User: What is the target, and where does the binder sit?

Target: IRIQTNVLNDVIMDAVAMNPTPTHNGSRLKIFYATQVAVKPPTFVVFVNDPELLHFSYERFLKNRLRESFGFVGTPIHIIARARD

Starting nanobody: QVQLVESGGALVQPGGSLRLSCAASGFTVRDYTMRWYRQAPGKEREWVAAIIRYTDITTYEDSVKGRFTISRDDARNTVYLQMNSLKPEDTAVYYCAAYSPKGLYDADELLKKFHWGQGTQVTVSS

Structure prediction before any mutation:
Amino acid sequence: IRIQTNVLNDVIMDAVAMNPTPTHNGSRLKIFYATQVAVKPPTFVVFVNDPELLHFSYERFLKNRLRESFGFVGTPIHIIARARD
Amino acid sequence: QVQLVESGGALVQPGGSLRLSCAASGFTVRDYTMRWYRQAPGKEREWVAAIIRYTDITTYEDSVKGRFTISRDDARNTVYLQMNSLKPEDTAVYYCAAYSPKGLYDADELLKKFHWGQGTQVTVSS
Repeated sequence: IRIQTNVLNDVIMDAVAMNPTPTHNGSRLKIFYATQVAVKPPTFVVFVNDPELLHFSYERFLKNRLRESFGFVGTPIHIIARARD
Repeated sequence: QVQLVESGGALVQPGGSLRLSCAASGFTVRDYTMRWYRQAPGKEREWVAAIIRYTDITTYEDSVKGRFTISRDDARNTVYLQMNSLKPEDTAVYYCAAYSPKGLYDADELLKKFHWGQGTQVTVSS
């Protein structure tokens, strides 16, 4: 299933509101927007300030929120972090 | 001229139910993702539930899943929070929030851009 980009971004914003993005060495992860790039498996690109700040634990948190919101329970989800130029 | 007015907060016993209302004016609620937040004394405001614009997709904080239901009545331009099986830890001021973002920001900046109501007090005590 393909999710509309504005709906996807609303769900991610609520996830960040629930659990603020992490800070590492004085830098905070900022997520600027996300988009879905594949459906089998559901694959999402998140555009961020620094991909190295997207730690595994926060990535897992985001995956769980996506599963609950969109019904992907039991489905592998891929998140790709990319820097925004 | 955007305005959100919460109502329905009350004192209830543990196990009781309440329905909160958030009447909106100056915008159409279906065009915005509408949210409930709550703030207990001495704590930061925390997200509770959301209903996603243009859709019937709802999301909930883990501690309220199965007990709280967010809904939207487009004809009345109103959002509701049905709260069942209330617990003392649900005691808080409940706020309705509206935001139609063009993109994402970090958490600190996002809350500054929300339109907030004045809040309604929910107290769960025997």

Expert: The target is the KH-like domain of the GTPase Der from Bacillus thuringiensis. Its site is mostly helical, with acidic Asp10 and Asp14 among nonpolar Val7, Val11, Met13 and Met18. Ser69 and Phe70 lie on one flank, and a strand carrying Phe32 and Tyr33 on the other. Numbering is sequential along each chain, not an antibody scheme. All structures and binding outcomes here are computed, not measured.

User: If I introduce T33G, L104M and D106E into the nanobody, does binding go down?

Expert: No, predicted binding holds steady, so the start remains our reference, the best design so far. In CDR1, Gly33 gives up a hydrogen bond to target Asp10. In CDR3, Met104 keeps most of leucine's packing, and Glu106 gains salt bridges to target Arg28 and Lys30. Gains and losses may cancel.

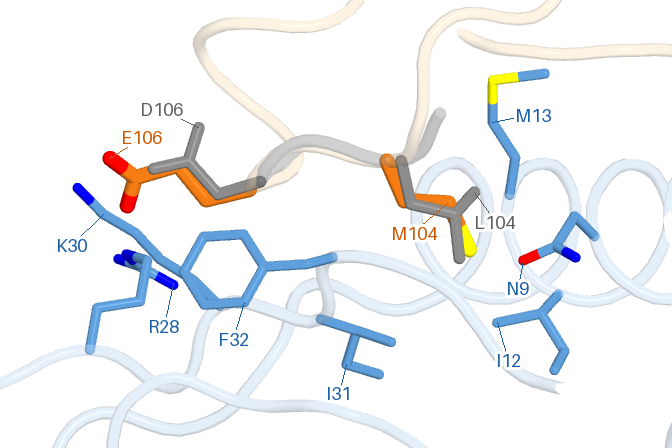
L104M and D106E near target Met13, Arg28, Lys30 and Phe32, with old side chains gray, new ones orange and target residues blue. Each close-up shows one of several predicted models, with close polar atoms joined by dashes; the discussion ignores those that don't recur across predictions.

User: Would Y54S, Y99L and A107I disrupt binding?

Expert: Yes, modelled binding weakens. Binder Tyr99 and Ala107 rest against target Met13 and Pro20 in the reference, while Tyr54 grazes Asn6. The variant cannot be placed reliably, so the cause is unclear.

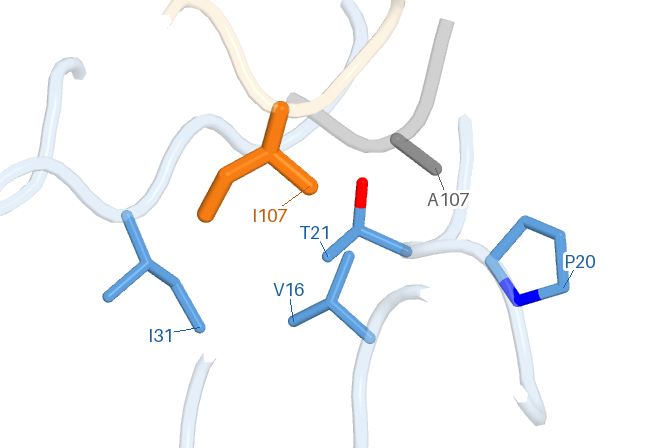
A107I beside target Val16, Pro20, Thr21 and Ile31.

User: If T33S, G103K and L104I were the only differences, would binding remain the same?

Expert: No, it is predicted to increase, and this becomes the reference. Ser33 keeps the hydrogen bond to target Asp10 and adds packing there. Ile104 retains the backbone hydrogen bond to target Phe32 but trades packing against that residue for Tyr33. Lys103 only brushes Phe32, and framework Trp47 gains a hydrogen bond to target Asp14. Isoleucine's shape may suit this largely nonpolar patch, though no substitution is isolated.

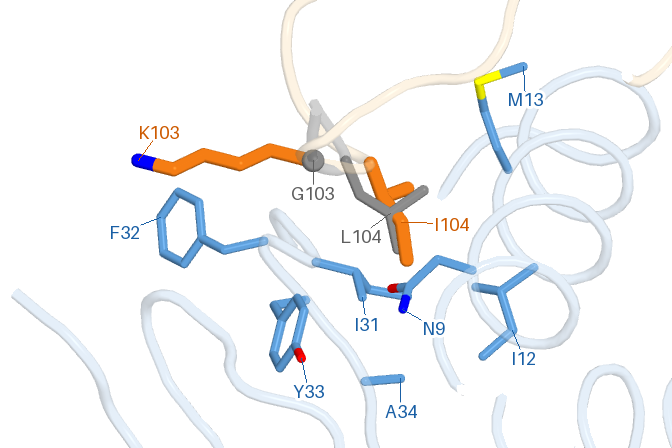
L104I and G103K near target Ile12, Met13, Phe32 and Tyr33.

User: So if I introduce P101A, does binding go down?

Expert: Yes, predicted binding drops. Pro101 in CDR3 leans on target Met13; alanine loses that contact, as does binder Ile104. Proline may help hold this version of the loop against the helix.

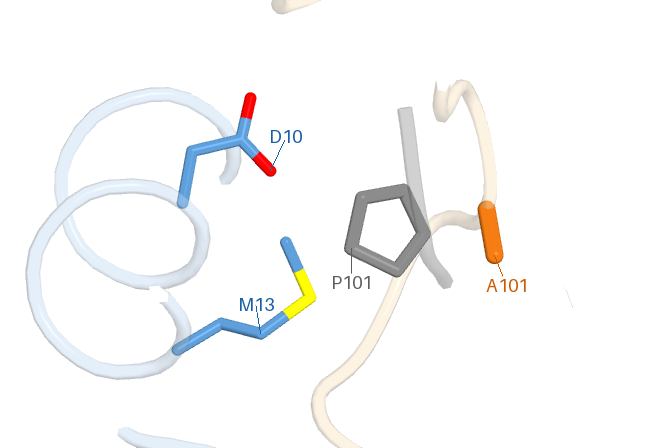
P101A beside target Asp10 and Met13.

User: Would S100R, I104D and Y105F disrupt binding?

Expert: Yes, computed binding falls, with no dependable placement. In the reference, Ser100 has no lasting contact and Tyr105 skims the strand, whereas Ile104 nestles against target Ile12, Met13 and Ile31. A charged aspartate there is plausibly costly, but the other substitutions may contribute.

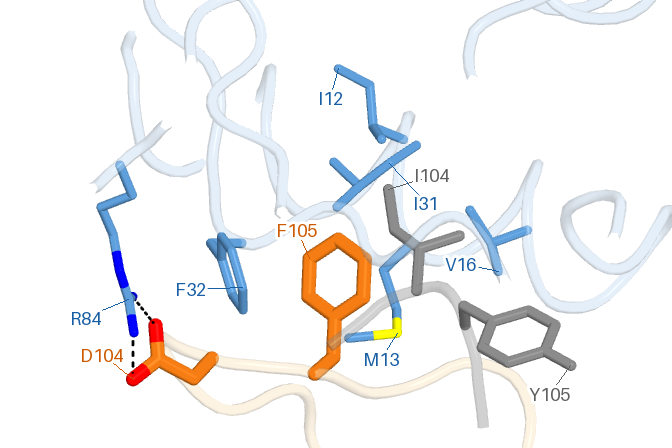
I104D and Y105F near target Ile12, Met13 and Phe32, with the old binder laid onto the new pose.

User: With Y54N, I104S and Y105G, would binding remain the same?

Expert: No, it is predicted to decrease sharply, and no clear binding position emerges. Both binder tyrosines touch the target only lightly in the reference, so lost Ile104 packing is the likeliest explanation.

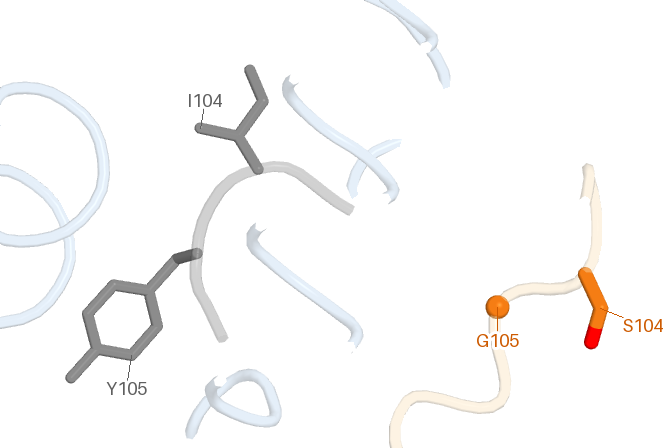
I104S and Y105G, with the old binder overlaid on the new pose and no target residue close enough to draw.

User: If I introduce I104S alone, does binding go down?

Expert: Yes, predicted binding drops steeply, again without a reliable placement. This substitution is enough by itself: small, polar serine presumably cannot replace isoleucine's hydrophobic packing between the target's helix and strand.

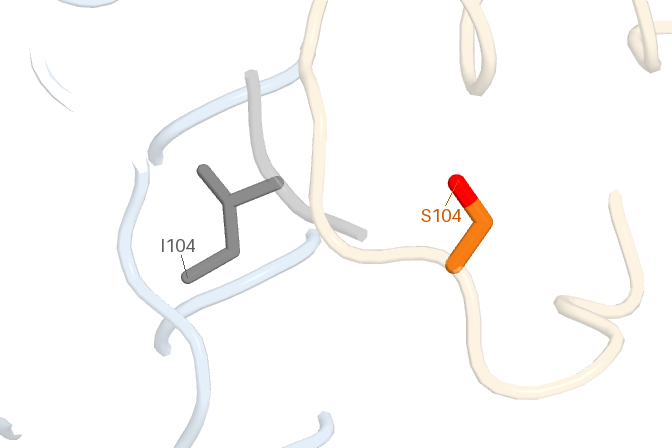
I104S, with the old binder overlaid on the new pose and no target residue within drawing range.

User: Would Y99S, S100A and K113Y disrupt binding?

Expert: No, they enhance predicted binding, and all three enter the reference. The contacts do not explain it. Ser99 loses tyrosine's packing against target Met13, binder positions 100 and 113 have no steady contact before or after, and Trp47 loses its hydrogen bond to target Asp14.

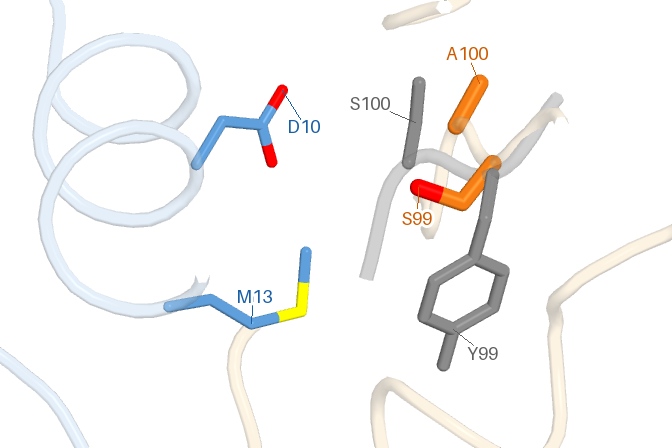
Y99S and S100A near target Asp10 and Met13.

User: If I104S, Y105G and D108E were the only differences from this reference, would binding stay the same?

Expert: No, it is expected to decrease. Ser104 still meets target Tyr33, as isoleucine does here, while Gly105 gains a backbone hydrogen bond to Phe32 and Glu108 a salt bridge to Arg28. These polar additions apparently do not make up for shrinking two bulky side chains.

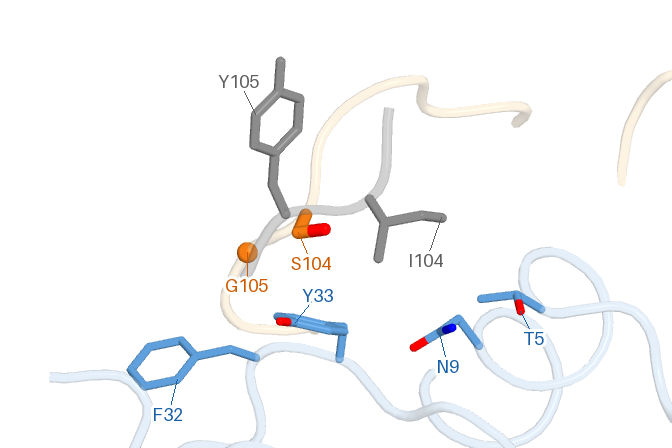
I104S and Y105G near target Asn9, Phe32 and Tyr33.

User: If I revert with S33T, S99Y and Y113K, does binding go down?

Expert: No, modelled binding holds steady, and the reference stays. The pose shifts: Tyr99 regains target Met13, Thr33 lacks serine's hydrogen bond to Asp10, and binder position 113 still has no stable contact. These changes may offset one another.

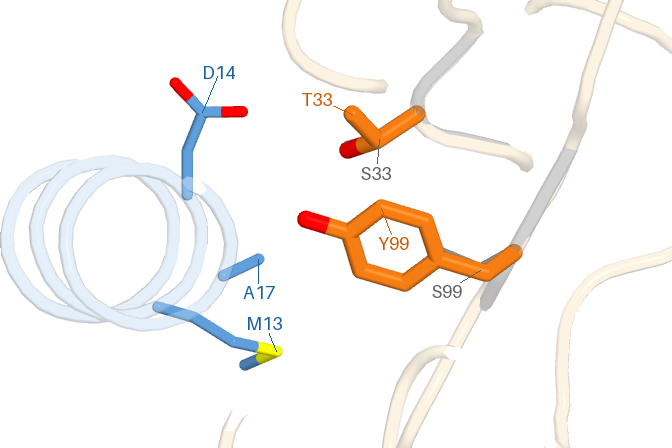
S99Y and S33T near target Met13, Asp14 and Ala17, with the old binder laid onto the new pose.

User: Would P101A disrupt binding in the current reference?

Expert: No, predicted binding looks undisturbed, though alanine is not adopted. Here Pro101 has no steady contact to lose, and alanine just grazes target Asp10 and Met13. That may be why the same substitution costs less than in the earlier loop.

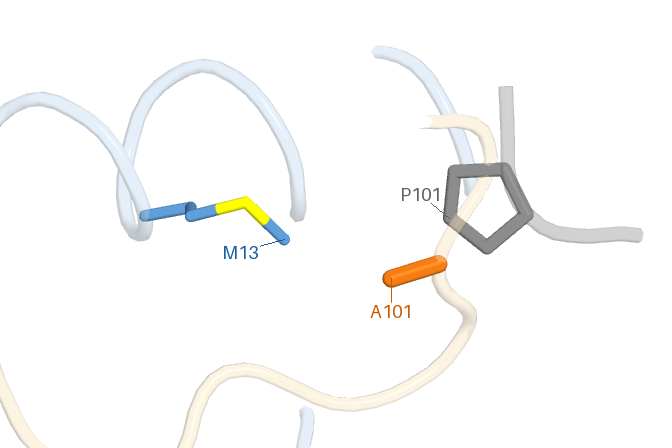
P101A beside target Met13.

User: With R53T, I57W and D106F, would binding remain the same?

Expert: No, computed binding decreases greatly, and the pose becomes uncertain. The variant removes Arg53's salt bridge to target Asp10, puts a bulky ring where Ile57 fits against Ser69 and Phe70, and replaces Asp106, which contacts Phe32. Any of these could matter.

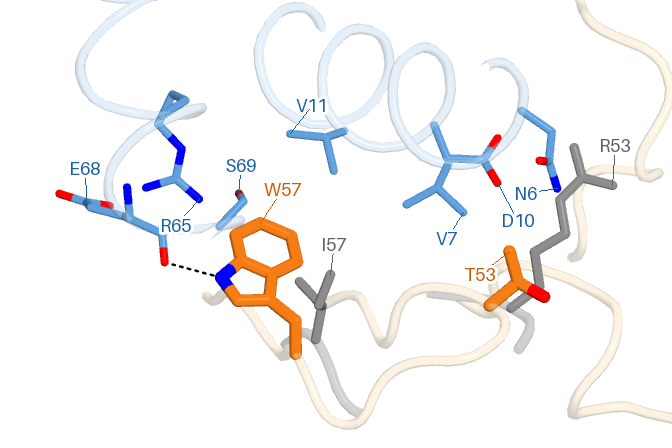
I57W and R53T near target Asn6, Val7, Asp10 and Ser69.

User: If I introduce I57N, T59S and Y105V, does binding go down?

Expert: Yes, it drops in the prediction. Asn57 in CDR2 hydrogen bonds to the backbone of target Ser69 but loses Phe70, and binder Ile52 loses target Val7 and Asp10. Binder positions 59 and 105 make only glancing contacts either way. Nonpolar packing may be worth more here than the new hydrogen bond.

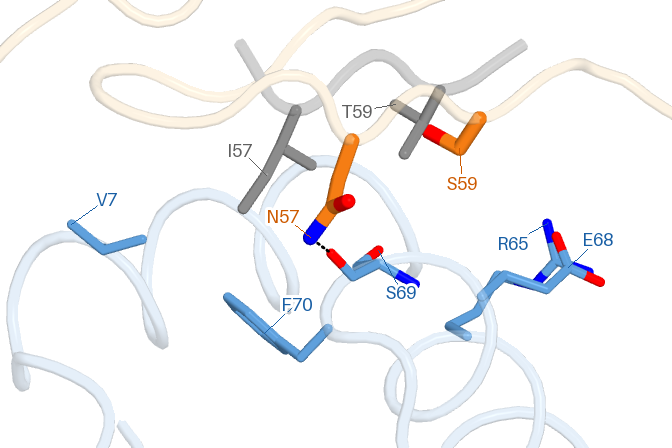
I57N and T59S near target Arg65, Ser69 and Phe70.

User: Would R35V, R53Y and I104H disrupt binding?

Expert: Yes, predicted binding is severely disrupted, and the nanobody sits differently. The salt bridges from Arg35 to target Asp14 and from Arg53 to Asp10 vanish, although Tyr53 hydrogen bonds to Asp14. His104 loses target Tyr33. Lost charge pairing probably contributes, but cannot be separated from the CDR3 change.

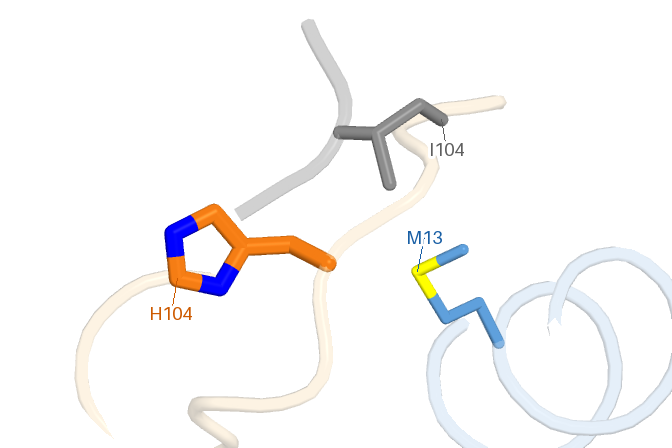
I104H near target Met13, with the old binder laid onto the new pose.

User: If R30G, S33T and S99Y were the only differences, would binding remain the same?

Expert: No, it is predicted to decrease sharply. Thr33 keeps the hydrogen bond to target Asp10 and Tyr99 reaches Met13, while binder Ile57 and Ile104 lose target Ser69 and Tyr33. S33T and S99Y are tolerated alongside Y113K, which casts suspicion on R30G. Yet binder position 30 has no steady contact in either form, so any effect would presumably be indirect.

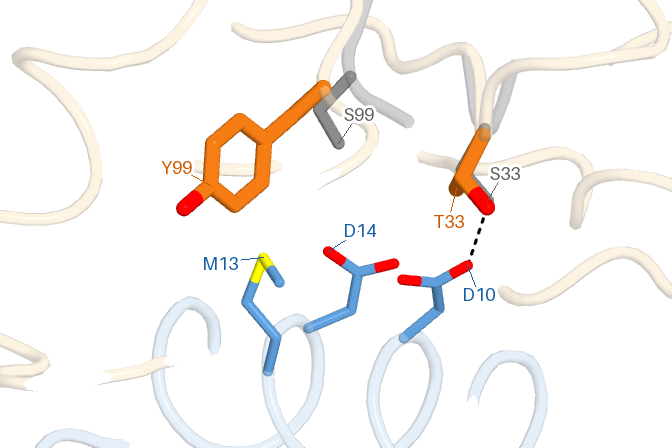
S33T and S99Y near target Asp10, Met13 and Asp14.

User: If I introduce I52L, I57V and D108Y, does binding go down?

Expert: Yes, modelled binding drops steeply, leaving no trustworthy pose. In the reference, Ile52 lies against target Val7, Asp10 and Val11, and Ile57 against Ser69 and Phe70, while Asp108 hardly reaches Lys30. Exact shape may matter in CDR2, though the new tyrosine could also be responsible.

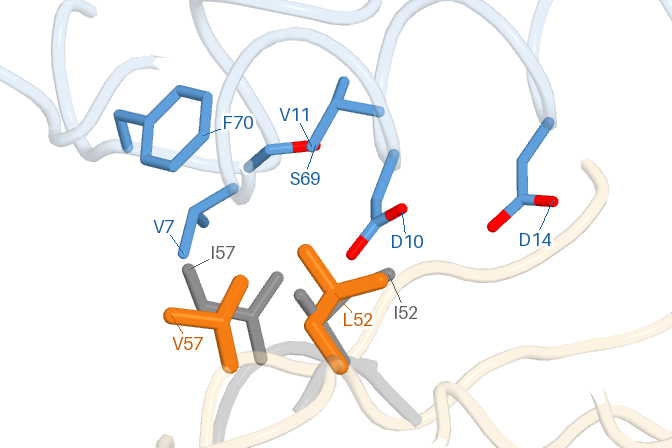
I52L and I57V near target Val7, Val11, Ser69 and Phe70.

User: Would Y54N alone disrupt binding?

Expert: No, it slightly enhances predicted binding and joins the reference. Tyr54 only skims target Gln4 and Asn6, and asparagine makes no lasting contact, so the ring seems dispensable. Binder Trp47 regains its hydrogen bond to target Asp14, which may explain the small gain.

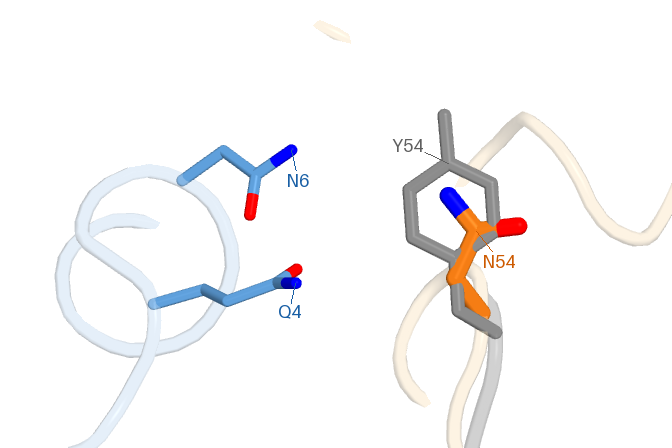
Y54N beside target Gln4 and Asn6.

User: With A100G, K103F and Y113R, would binding remain the same?

Expert: No, a large decrease is predicted. Phe103 settles against target Tyr33, whereas lysine merely brushes Phe32, and binder positions 100 and 113 still lack steady contacts. Trp47 loses its hydrogen bond to target Asp14, but other contacts appear, so the size of the drop is unexplained.

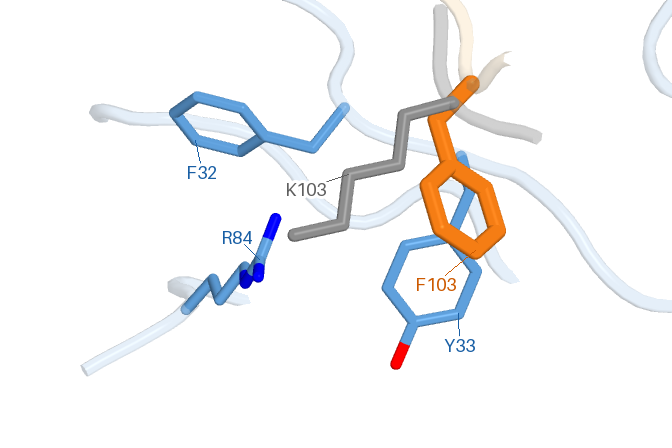
K103F near target Phe32, Tyr33 and Arg84.

User: So if I introduce Y105W, does binding go down?

Expert: Yes, computed binding drops. Tyr105 scarcely touches target Ile31, whereas tryptophan spreads across Asn9, Ile12 and Ile31 through Ala34. Meanwhile, binder Trp47 loses its hydrogen bond, and Arg53 and Phe114 lose packing against target Asn6 and Met13. The larger ring may gain local contact at the expense of fit elsewhere.

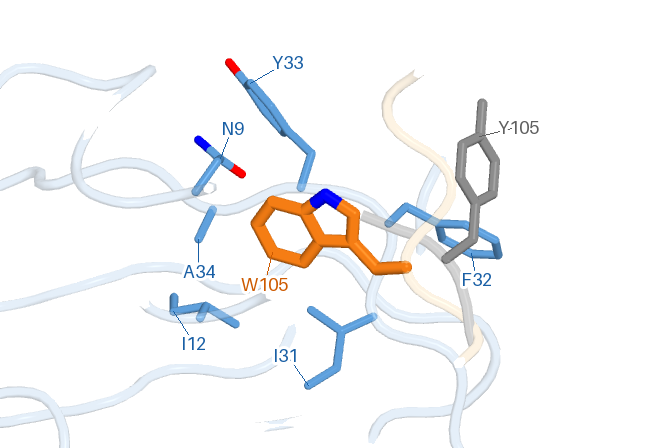
Y105W near target Asn9, Ile12, Ile31, Phe32, Tyr33 and Ala34.

User: Which design comes out best overall?

Expert: The one carrying T33S, Y54N, Y99S, S100A, G103K, L104I and K113Y. Its predicted binding is far better than the start's, with moderate confidence in the modelled interface.

Final nanobody: QVQLVESGGALVQPGGSLRLSCAASGFTVRDYSMRWYRQAPGKEREWVAAIIRNTDITTYEDSVKGRFTISRDDARNTVYLQMNSLKPEDTAVYYCAASAPKKIYDADELLKYFHWGQGTQVTVSS

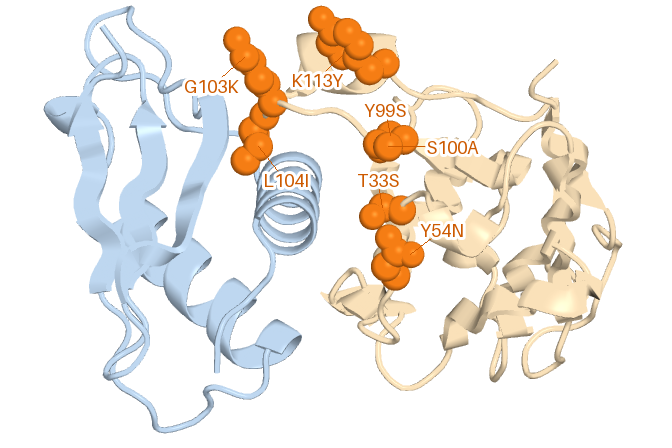
The whole final complex, with the target pale blue, the binder pale orange and side chains that differ from the start as orange spheres.

User: What does this target want from a binder?

Expert: The predictions favor positive charges and hydrogen bond donors facing the acidic helix: binder Arg35 and Trp47 at target Asp14, and binder Arg53 and Ser33 at Asp10. Around these, they favor nonpolar packing, with binder Ile52 on target Val7 and Val11, Ile57 on Phe70, Trp47 on Ala17 and Met18, and Leu110 and Phe114 on Met13. Much of this rests on contacts or grouped substitutions.

The clearest preference is a sizeable hydrophobic side chain at binder position 104, where isoleucine meets target Asn9 and Tyr33. Every variant with a polar residue there fares worse. The predictions also disfavor tryptophan at binder position 105, and variants that replace Arg35, Arg53, Ile52 or Ile57. Overall, they favor preserving the fit along the helix over simply adding contacts on the strand.